# Shaping a nanobody for a SiaC family protein

Our target is a SiaC family regulatory phosphoprotein domain-containing protein from Marinoscillum, possibly just one domain of it. The site is mostly helical, with charged residues beside a hydrophobic patch.

Here is the target: MNLITNPKHEKDEKLFSIKFVEPHNLLIIKGWSITPELNTYYQATREGIIRHLTINKGLTIYFSYELLHSVTTRFLYNIVQILNQFHVLGKRVKIYWVIDQYNEQLIELGTELKALSHFSFDLSLPSTTLSSLLD

And here is our starting binder, a 117-residue nanobody: QVQLQESGGGLVQAGGSLRLSCKASGITLSSILLTWYRQAPGKERELVALIYGGSGGLTVDSVKGRFTISRDNVQNTVYLEMNNLKPEDTAVYYCNALDYREDVNYWGQGTQVTVSS

A model of the two together, with the target as the first chain:
């Protein structure tokens, strides 16, 4: 499965992309979207994850969301549940939850998702924000 | 109306075999994520096996080599072949179908498997 989608925005200020690099056991989801087709993209992505993990040894997923939509939140909880199943079945699954700029809602969701995960889930905070807090 | 019905459970001596069936109605299994779970008394429900698409099934380590999940798309049925059964396998076995397009899980009512020593 290659690049699934790159929704266009008339101003091109934010890009939402889903990139599935099967030979590298890698999935990258970043940006944000309010397109009506968002749920369809997530359904296809979920199917891709399931198909990939039935055949392959593992999957590493990077999530780098700018903003959250309720459809996105539901997808993420479902994905964690699916990944817990594959983890129990011996698959090597990892999530990197990447937060580029301080965002309390993204930190809160990432923390909750990490708590539900039985596999490696790394929550990354922006280094600039951390330096600021340590001054 | 989607329904899943498990059958094939029963009482068996250790070292014996059983084949569980889960017949589906109201849904076609060919593009559905299918799993078997089990729940022993006083324990949480745990995953046993999973099958998707045309690929072979996957089983948890505790039953690997003893249990095999398969499907028959003509009969619209998923199976769990259980060999070399142990008392630890005693549980109610449930099938589950995840329709990822509708984001809906369907559960059967369960079938009891009891393995005596």
């Amino acid at each position: 499965m290659n690049l699934i989608t790159n929704p266009k925005h008339e101003k091109d200020e934010k890009l939402f992309s889903i990139k599935f690099v099967e030979p590298h056991n890698l999935l990258i989801i970043k940006g944000w979207s309010i397109t009506p087709e968002l749920n369809t993209y997530y359904q296809a992505t979920r199917e891709g994850i399931i198909r990939h993990l039935t055949i392959n040894k593992g999957l590493t997923i990077y999530f780098s969301y700018e903003l959250l939509h309720s459809v996105t939140t539901r997808f993420l909880y479902n994905i964690v549940q699916i990944l817990n199943q594959f983890h129990v079945l011996g698959k090597r699954v990892k999530i990197y939850w990447v937060i580029d700029q301080y965002n309390e809602q993204l930190i809160e969701l990432g923390t909750e998702l990490k708590a539900l995960s039985h596999f490696s889930f790394d929550l990354s905070l922006p280094s600039t924000t951390l330096s600021s807090l340590l001054d | 109306q989607v329904q899943l019905q498990e059958s094939g459970g029963g009482l068996v001596q250790a070292g014996g075999s059983l084949r569980l069936s889960c017949k589906a109605s109201g849904i076609t299994l060919s593009s559905i994520l299918l799993t078997w779970y089990r729940q022993a008394p006083g324990k949480e429900r745990e995953l046993v096996a999973l099958i998707y698409g045309g690929s072979g099934g996957l089983t948890v380590d505790s039953v690997k080599g003893r249990f095999t999940i398969s499907r028959d798309n003509v009969q619209n049925t998923v199976y769990l072949e259980m060999n070399n059964l142990k008392p630890e396998d005693t549980a109610v076995y449930y099938c589950n179908a995840l329709d990822y397009r509708e984001d809906v899980n369907y559960w059967g009512q369960g079938t009891q498997v009891t393995v005596s020593s």

Nothing here is measured: every structure and outcome is computed. Numbering is sequential along each chain, with no antibody scheme. Each step mutates the best design so far, which we call the reference.

## The CDR loops

We begin with S31D+G56P, and due to this pair the predicted interaction is badly undermined. Neither binder residue, Ser31 in CDR1 or Gly56 in CDR2, has a steady target contact to lose, yet the variant cannot be placed reliably. The contacts offer no explanation.

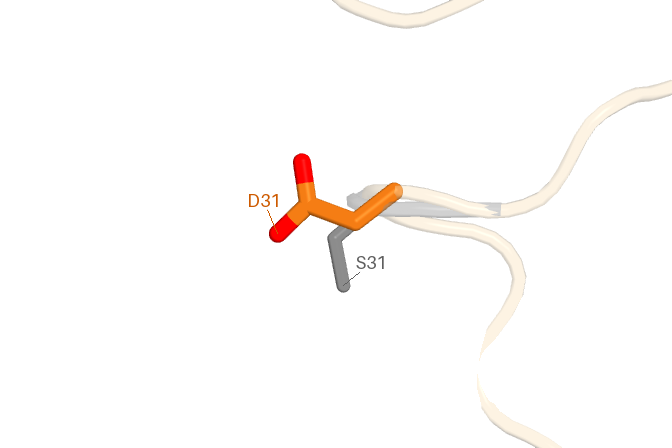
S31D, with the old side chain gray and the new orange; target residues, blue in these close-ups, are too distant to appear here. Here and below, any dashes link polar atoms that lie close in one sampled model; the text counts only contacts that most of the models share.

Next, the S55G+G56P variant is predicted to bind less tightly than the reference. Binder Ser55 gives up a faint touch on the target's Thr54 and Ile55, while the new proline rests against that threonine. Both mutations alter backbone flexibility, which may disturb CDR2.

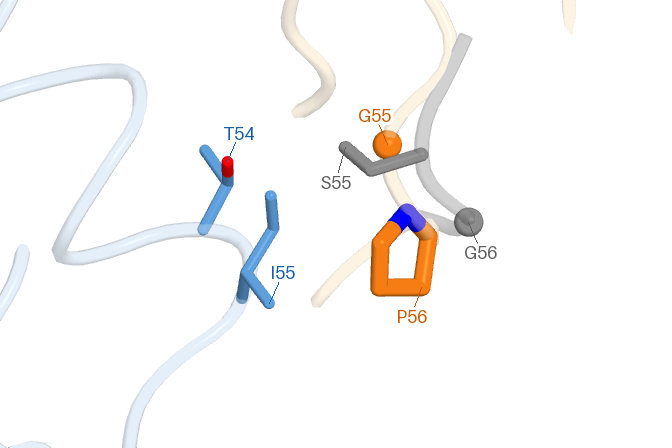
S55G+G56P beside the target's Thr54 and Ile55.

The thing to know about T35P+R101W is that it greatly weakens the modelled interaction. In the reference, binder Thr35 grazes target Gln85, and binder Arg101 has a backbone hydrogen bond with target Gln43. The variant finds no convincing placement, perhaps because proline distorts the backbone.

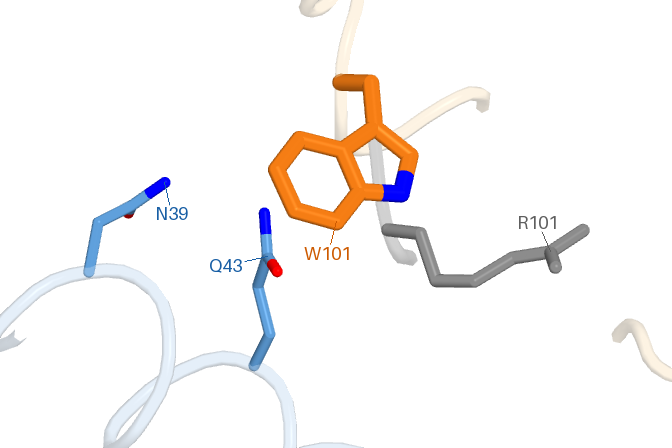
R101W, laid onto the reference pose, with the target's Asn39 and Gln43.

With Y52F+D103G, the predicted interaction is reinforced. Losing the hydroxyl at binder position 52 removes a hydrogen bond to target Glu47, but the ring stays against the target's Ile50 and Arg51 and adds Thr54. In CDR3, Gly103 gives up salt bridges to the target's Arg46 and Arg74 and now bonds to target Asn78 through the backbone.

Hydrogen bonds also appear from binder Arg101 and Asn105 to target Arg46 and Gln81, respectively, so glycine may let the loop settle differently. Both mutations enter the reference.

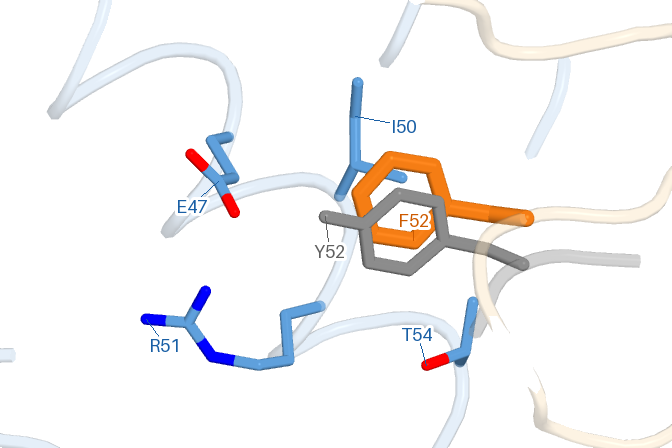
Y52F among the target's Glu47, Ile50, Arg51 and Thr54.

The S55N+V104E variant is expected to bind about as tightly as the reference. Binder Glu104 forms a salt bridge with target Arg74, which valine only brushes, while binder position 55 loses its light touch on target Thr54. The bridge may merely repay the cost of taking charges from water. We keep the reference.

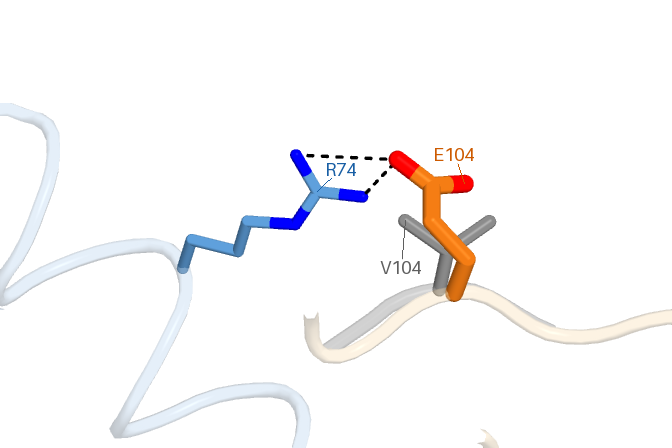
V104E next to the target's Arg74.

What matters about L33I+G103A is that it sharply weakens predicted binding. Binder residue 33 lies against target Ile50 either way, but the hydrogen bonds from binder position 103 to target Asn78 and from binder Asn105 to target Gln81 disappear. Alanine may restrict CDR3, though isoleucine's branching could also matter.

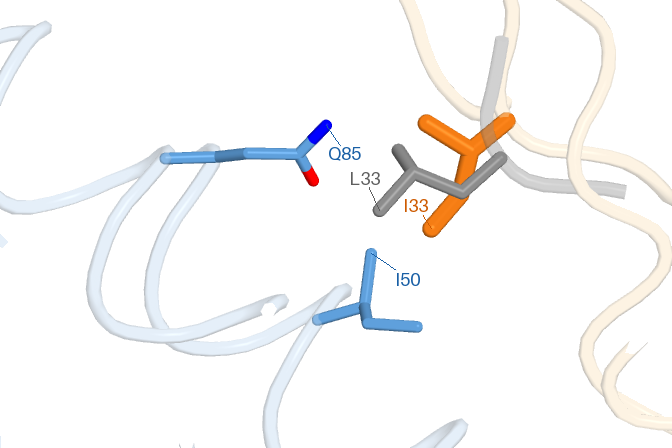
L33I with the target's Ile50 and Gln85.

Due to F52H+L98N, the computed interaction is reinforced. Binder His52 keeps only Ile50 of the ring's target partners, and binder Asn98 hardly reaches target Ile82, where leucine sits snugly. Several CDR3 hydrogen bonds go, but binder Tyr100 regains its packing on target Arg46 and its bond to target Glu47, and binder Leu58 returns to target Lys91. The polar pair may help by letting neighbours reseat. This becomes our reference.

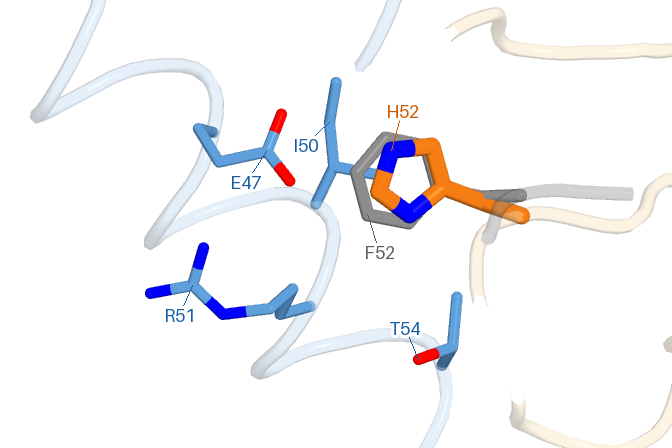
F52H with the target's Glu47, Ile50, Arg51 and Thr54.

## The hydrophobic patch and the charged helix

The S55F+L58A variant is predicted to bind far less tightly than the reference. Binder Leu58 covers the target's Phe86, Leu89 and Lys91; alanine reaches only Leu89, and binder Leu50 also leaves target Phe86. Binder Phe55 trades serine's hydrogen bond to target Thr54 for packing there and on target Arg51. Uncovering the hydrophobic patch is a plausible cost.

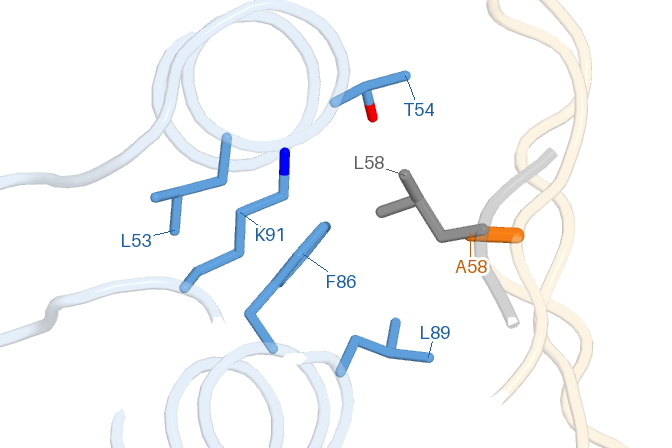
L58A facing the target's Leu53, Thr54, Phe86, Leu89 and Lys91.

The thing to know about L50E+Y100E is that it severely weakens the predicted interaction. Binder Glu50 keeps target Leu89 but loses Phe86, bringing a charge to an oily surface. Binder Glu100 replaces tyrosine's hydrogen bond to target Glu47 with a close approach between negative charges. Either could account for the drop.

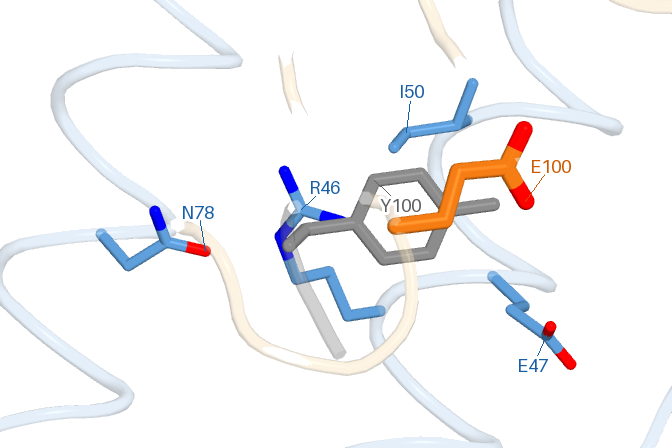
Y100E among the target's Arg46, Glu47, Ile50 and Asn78.

Under H52Y+R101W, predicted binding is essentially undisturbed. Binder Tyr52 extends from target Ile50 to Glu47 and Arg51, and binder Trp101 lies against the target's Asn39 and Gln43, where arginine only skims the latter. But binder Tyr100 loses its hold on the target's Glu47 and Ile50. Gains and losses may cancel, and the reference stays.

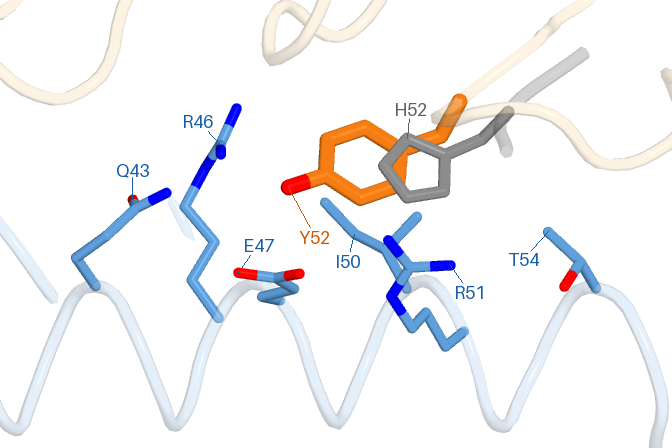
H52Y with the target's Gln43, Arg46, Glu47, Ile50, Arg51 and Thr54.

The complex with the L50K+L58M variant is expected to be much weaker than with the reference. Both binder leucines normally meet the target's Phe86 and Leu89, and without them no dependable arrangement emerges. Lysine's charge probably suits this patch poorly, though we cannot separate it from methionine's effect.

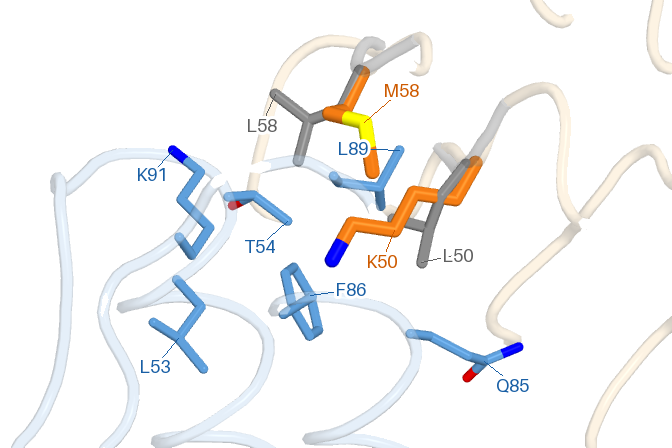
L50K+L58M, laid onto the reference pose, with the target's Leu53, Thr54, Gln85, Phe86, Leu89 and Lys91.

## The rim

Now S31D+G56P comes up again, and the thing to know is that here it strengthens the predicted interaction. Neither position contacts the target steadily, before or after, but binder Arg101 gains a salt bridge to target Glu47, suggesting an indirect effect. Compare the first step: the same pair can have opposite outcomes in different backgrounds. We carry both mutations forward.

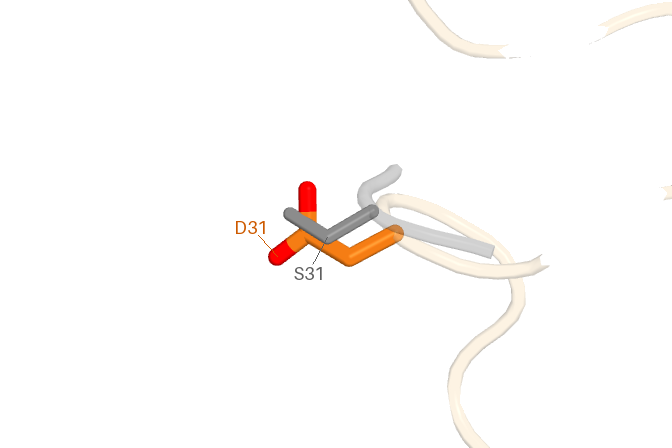
S31D, with no target residue near enough to draw.

## Across the helical face

Due to L50F+L58I, the modelled interaction is undermined. Binder Phe50 adds target Gln85 to leucine's contacts, but binder Ile58 retains only target Phe86. The nanobody shifts, separating its His52 from target Ile50 and breaking its Ser55 hydrogen bond to target Thr54. Both replacements are hydrophobic, so shape seems to matter too.

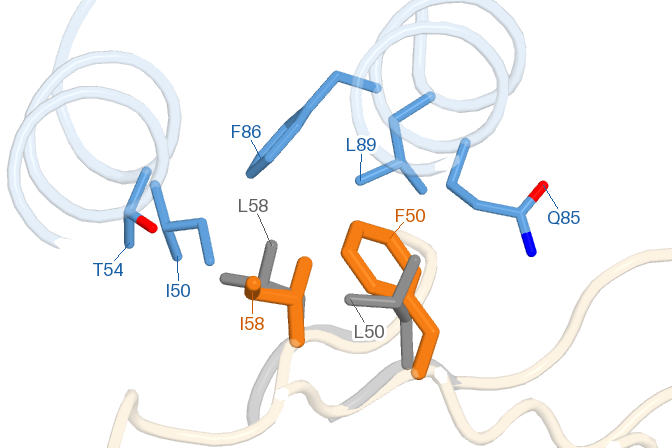
L50F+L58I, with the old binder laid onto the new pose, near the target's Ile50, Thr54, Gln85, Phe86 and Leu89.

The T35R+N98E variant is predicted to bind less tightly than the reference. Both original residues make only glancing contacts, whereas binder Arg35 hydrogen-bonds to target Gln85 and binder Glu98 forms a salt bridge with target Arg46. However, the binder's Leu33, Leu47 and Tyr100 lose packing against the target's Ile82, Val88 and Arg46, respectively, which may outweigh those gains.

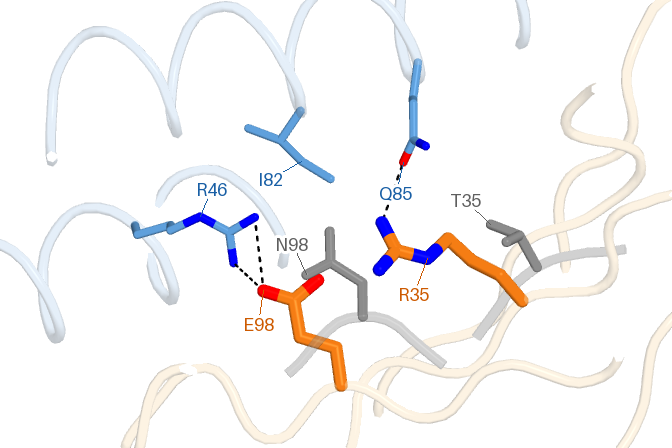
T35R+N98E with the target's Arg46, Ile82 and Gln85.

The point about L50Q+H52Q is that it greatly weakens computed binding. Binder Gln52 still meets target Ile50, while binder Gln50 exchanges packing on target Phe86 for a hydrogen bond to Gln85. Binder Tyr100 also loses its bond to target Glu47. Even an uncharged polar residue may be a poor substitute for leucine here.

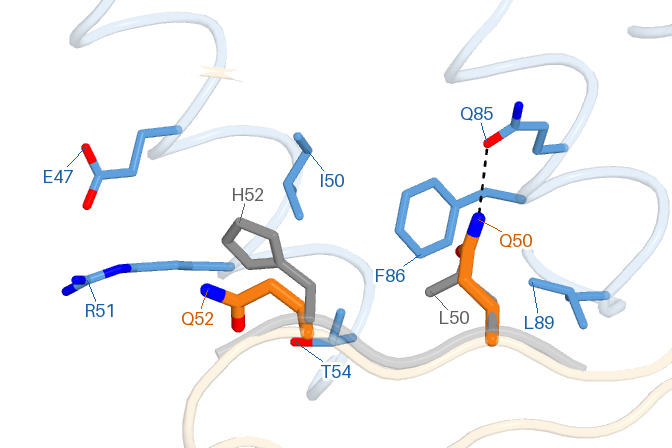
L50Q+H52Q with the target's Glu47, Ile50, Arg51, Thr54, Gln85, Phe86 and Leu89.

With S55G+L58Y, the predicted interaction is heavily undermined, and the binder's placement becomes uncertain. Glycine removes the serine side chain at target Thr54, where the reference has a hydrogen bond. Tyrosine may be too bulky for leucine's seat on the target's Phe86, Leu89 and Lys91.

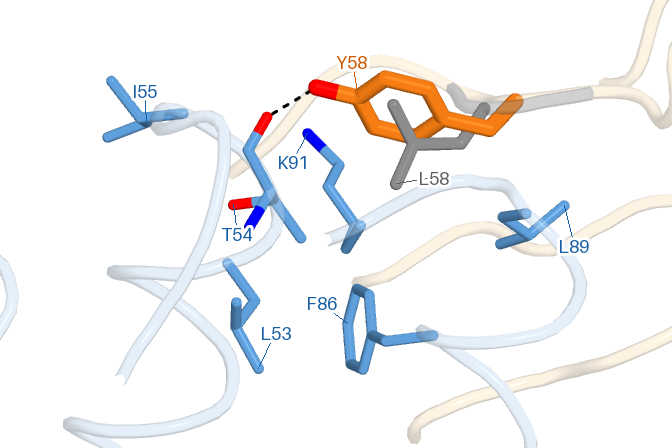
L58Y beside the target's Leu53, Thr54, Ile55, Phe86, Leu89 and Lys91.

The H52F+S55L variant is expected to bind less tightly than the reference. Binder Phe52 spreads from target Ile50 to Glu47 and Arg51, and binder Leu55 lies against the target's Arg51, Thr54 and Ile55. Serine's hydrogen bond is gone, however, and greasier side chains may not suit this partly polar surface.

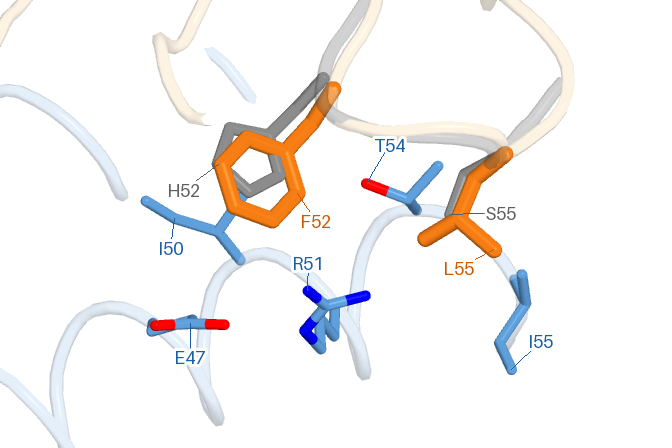
H52F+S55L with the target's Glu47, Ile50, Arg51, Thr54 and Ile55.

## The whole interface

The best design comes from the twelfth step and carries S31D+Y52H+G56P+L98N+D103G. It is predicted to bind far better than the start, with a confidently modelled interface.

Here is its sequence: QVQLQESGGGLVQAGGSLRLSCKASGITLSDILLTWYRQAPGKERELVALIHGGSPGLTVDSVKGRFTISRDNVQNTVYLEMNNLKPEDTAVYYCNANDYREGVNYWGQGTQVTVSS

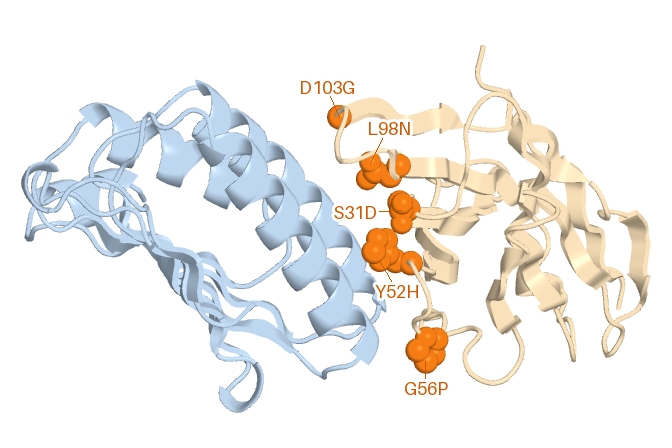
The final complex, target pale blue and binder pale orange, with side chains that differ from the start as orange spheres.

So what does this target want? The predictions favor leucines at binder positions 50 and 58, covering the target's Phe86 and Leu89. Every variant replacing either fares worse, although no step tests a mutation alone. Around them, binder Leu33 meets target Ile82, the binder's framework Leu47 and Val60 meet target Val88, and its Tyr37 hydrogen-bonds to target Gln85.

Along the charged helix, they favor binder His52 on target Ile50, a small, polar Ser55 bonding to target Thr54, and the binder's Tyr100 and Arg101 offering target Glu47 a hydrogen bond and a positive charge. The binder's Asp31, Pro56, Asn98 and Gly103 belong to the favored combination, perhaps by shaping the loops.

The predictions argue against charged or polar residues on the hydrophobic patch, reshaping its leucine partners, and an acid at binder position 100 facing target Glu47. They favor preserving the existing packing over adding new contacts at its expense.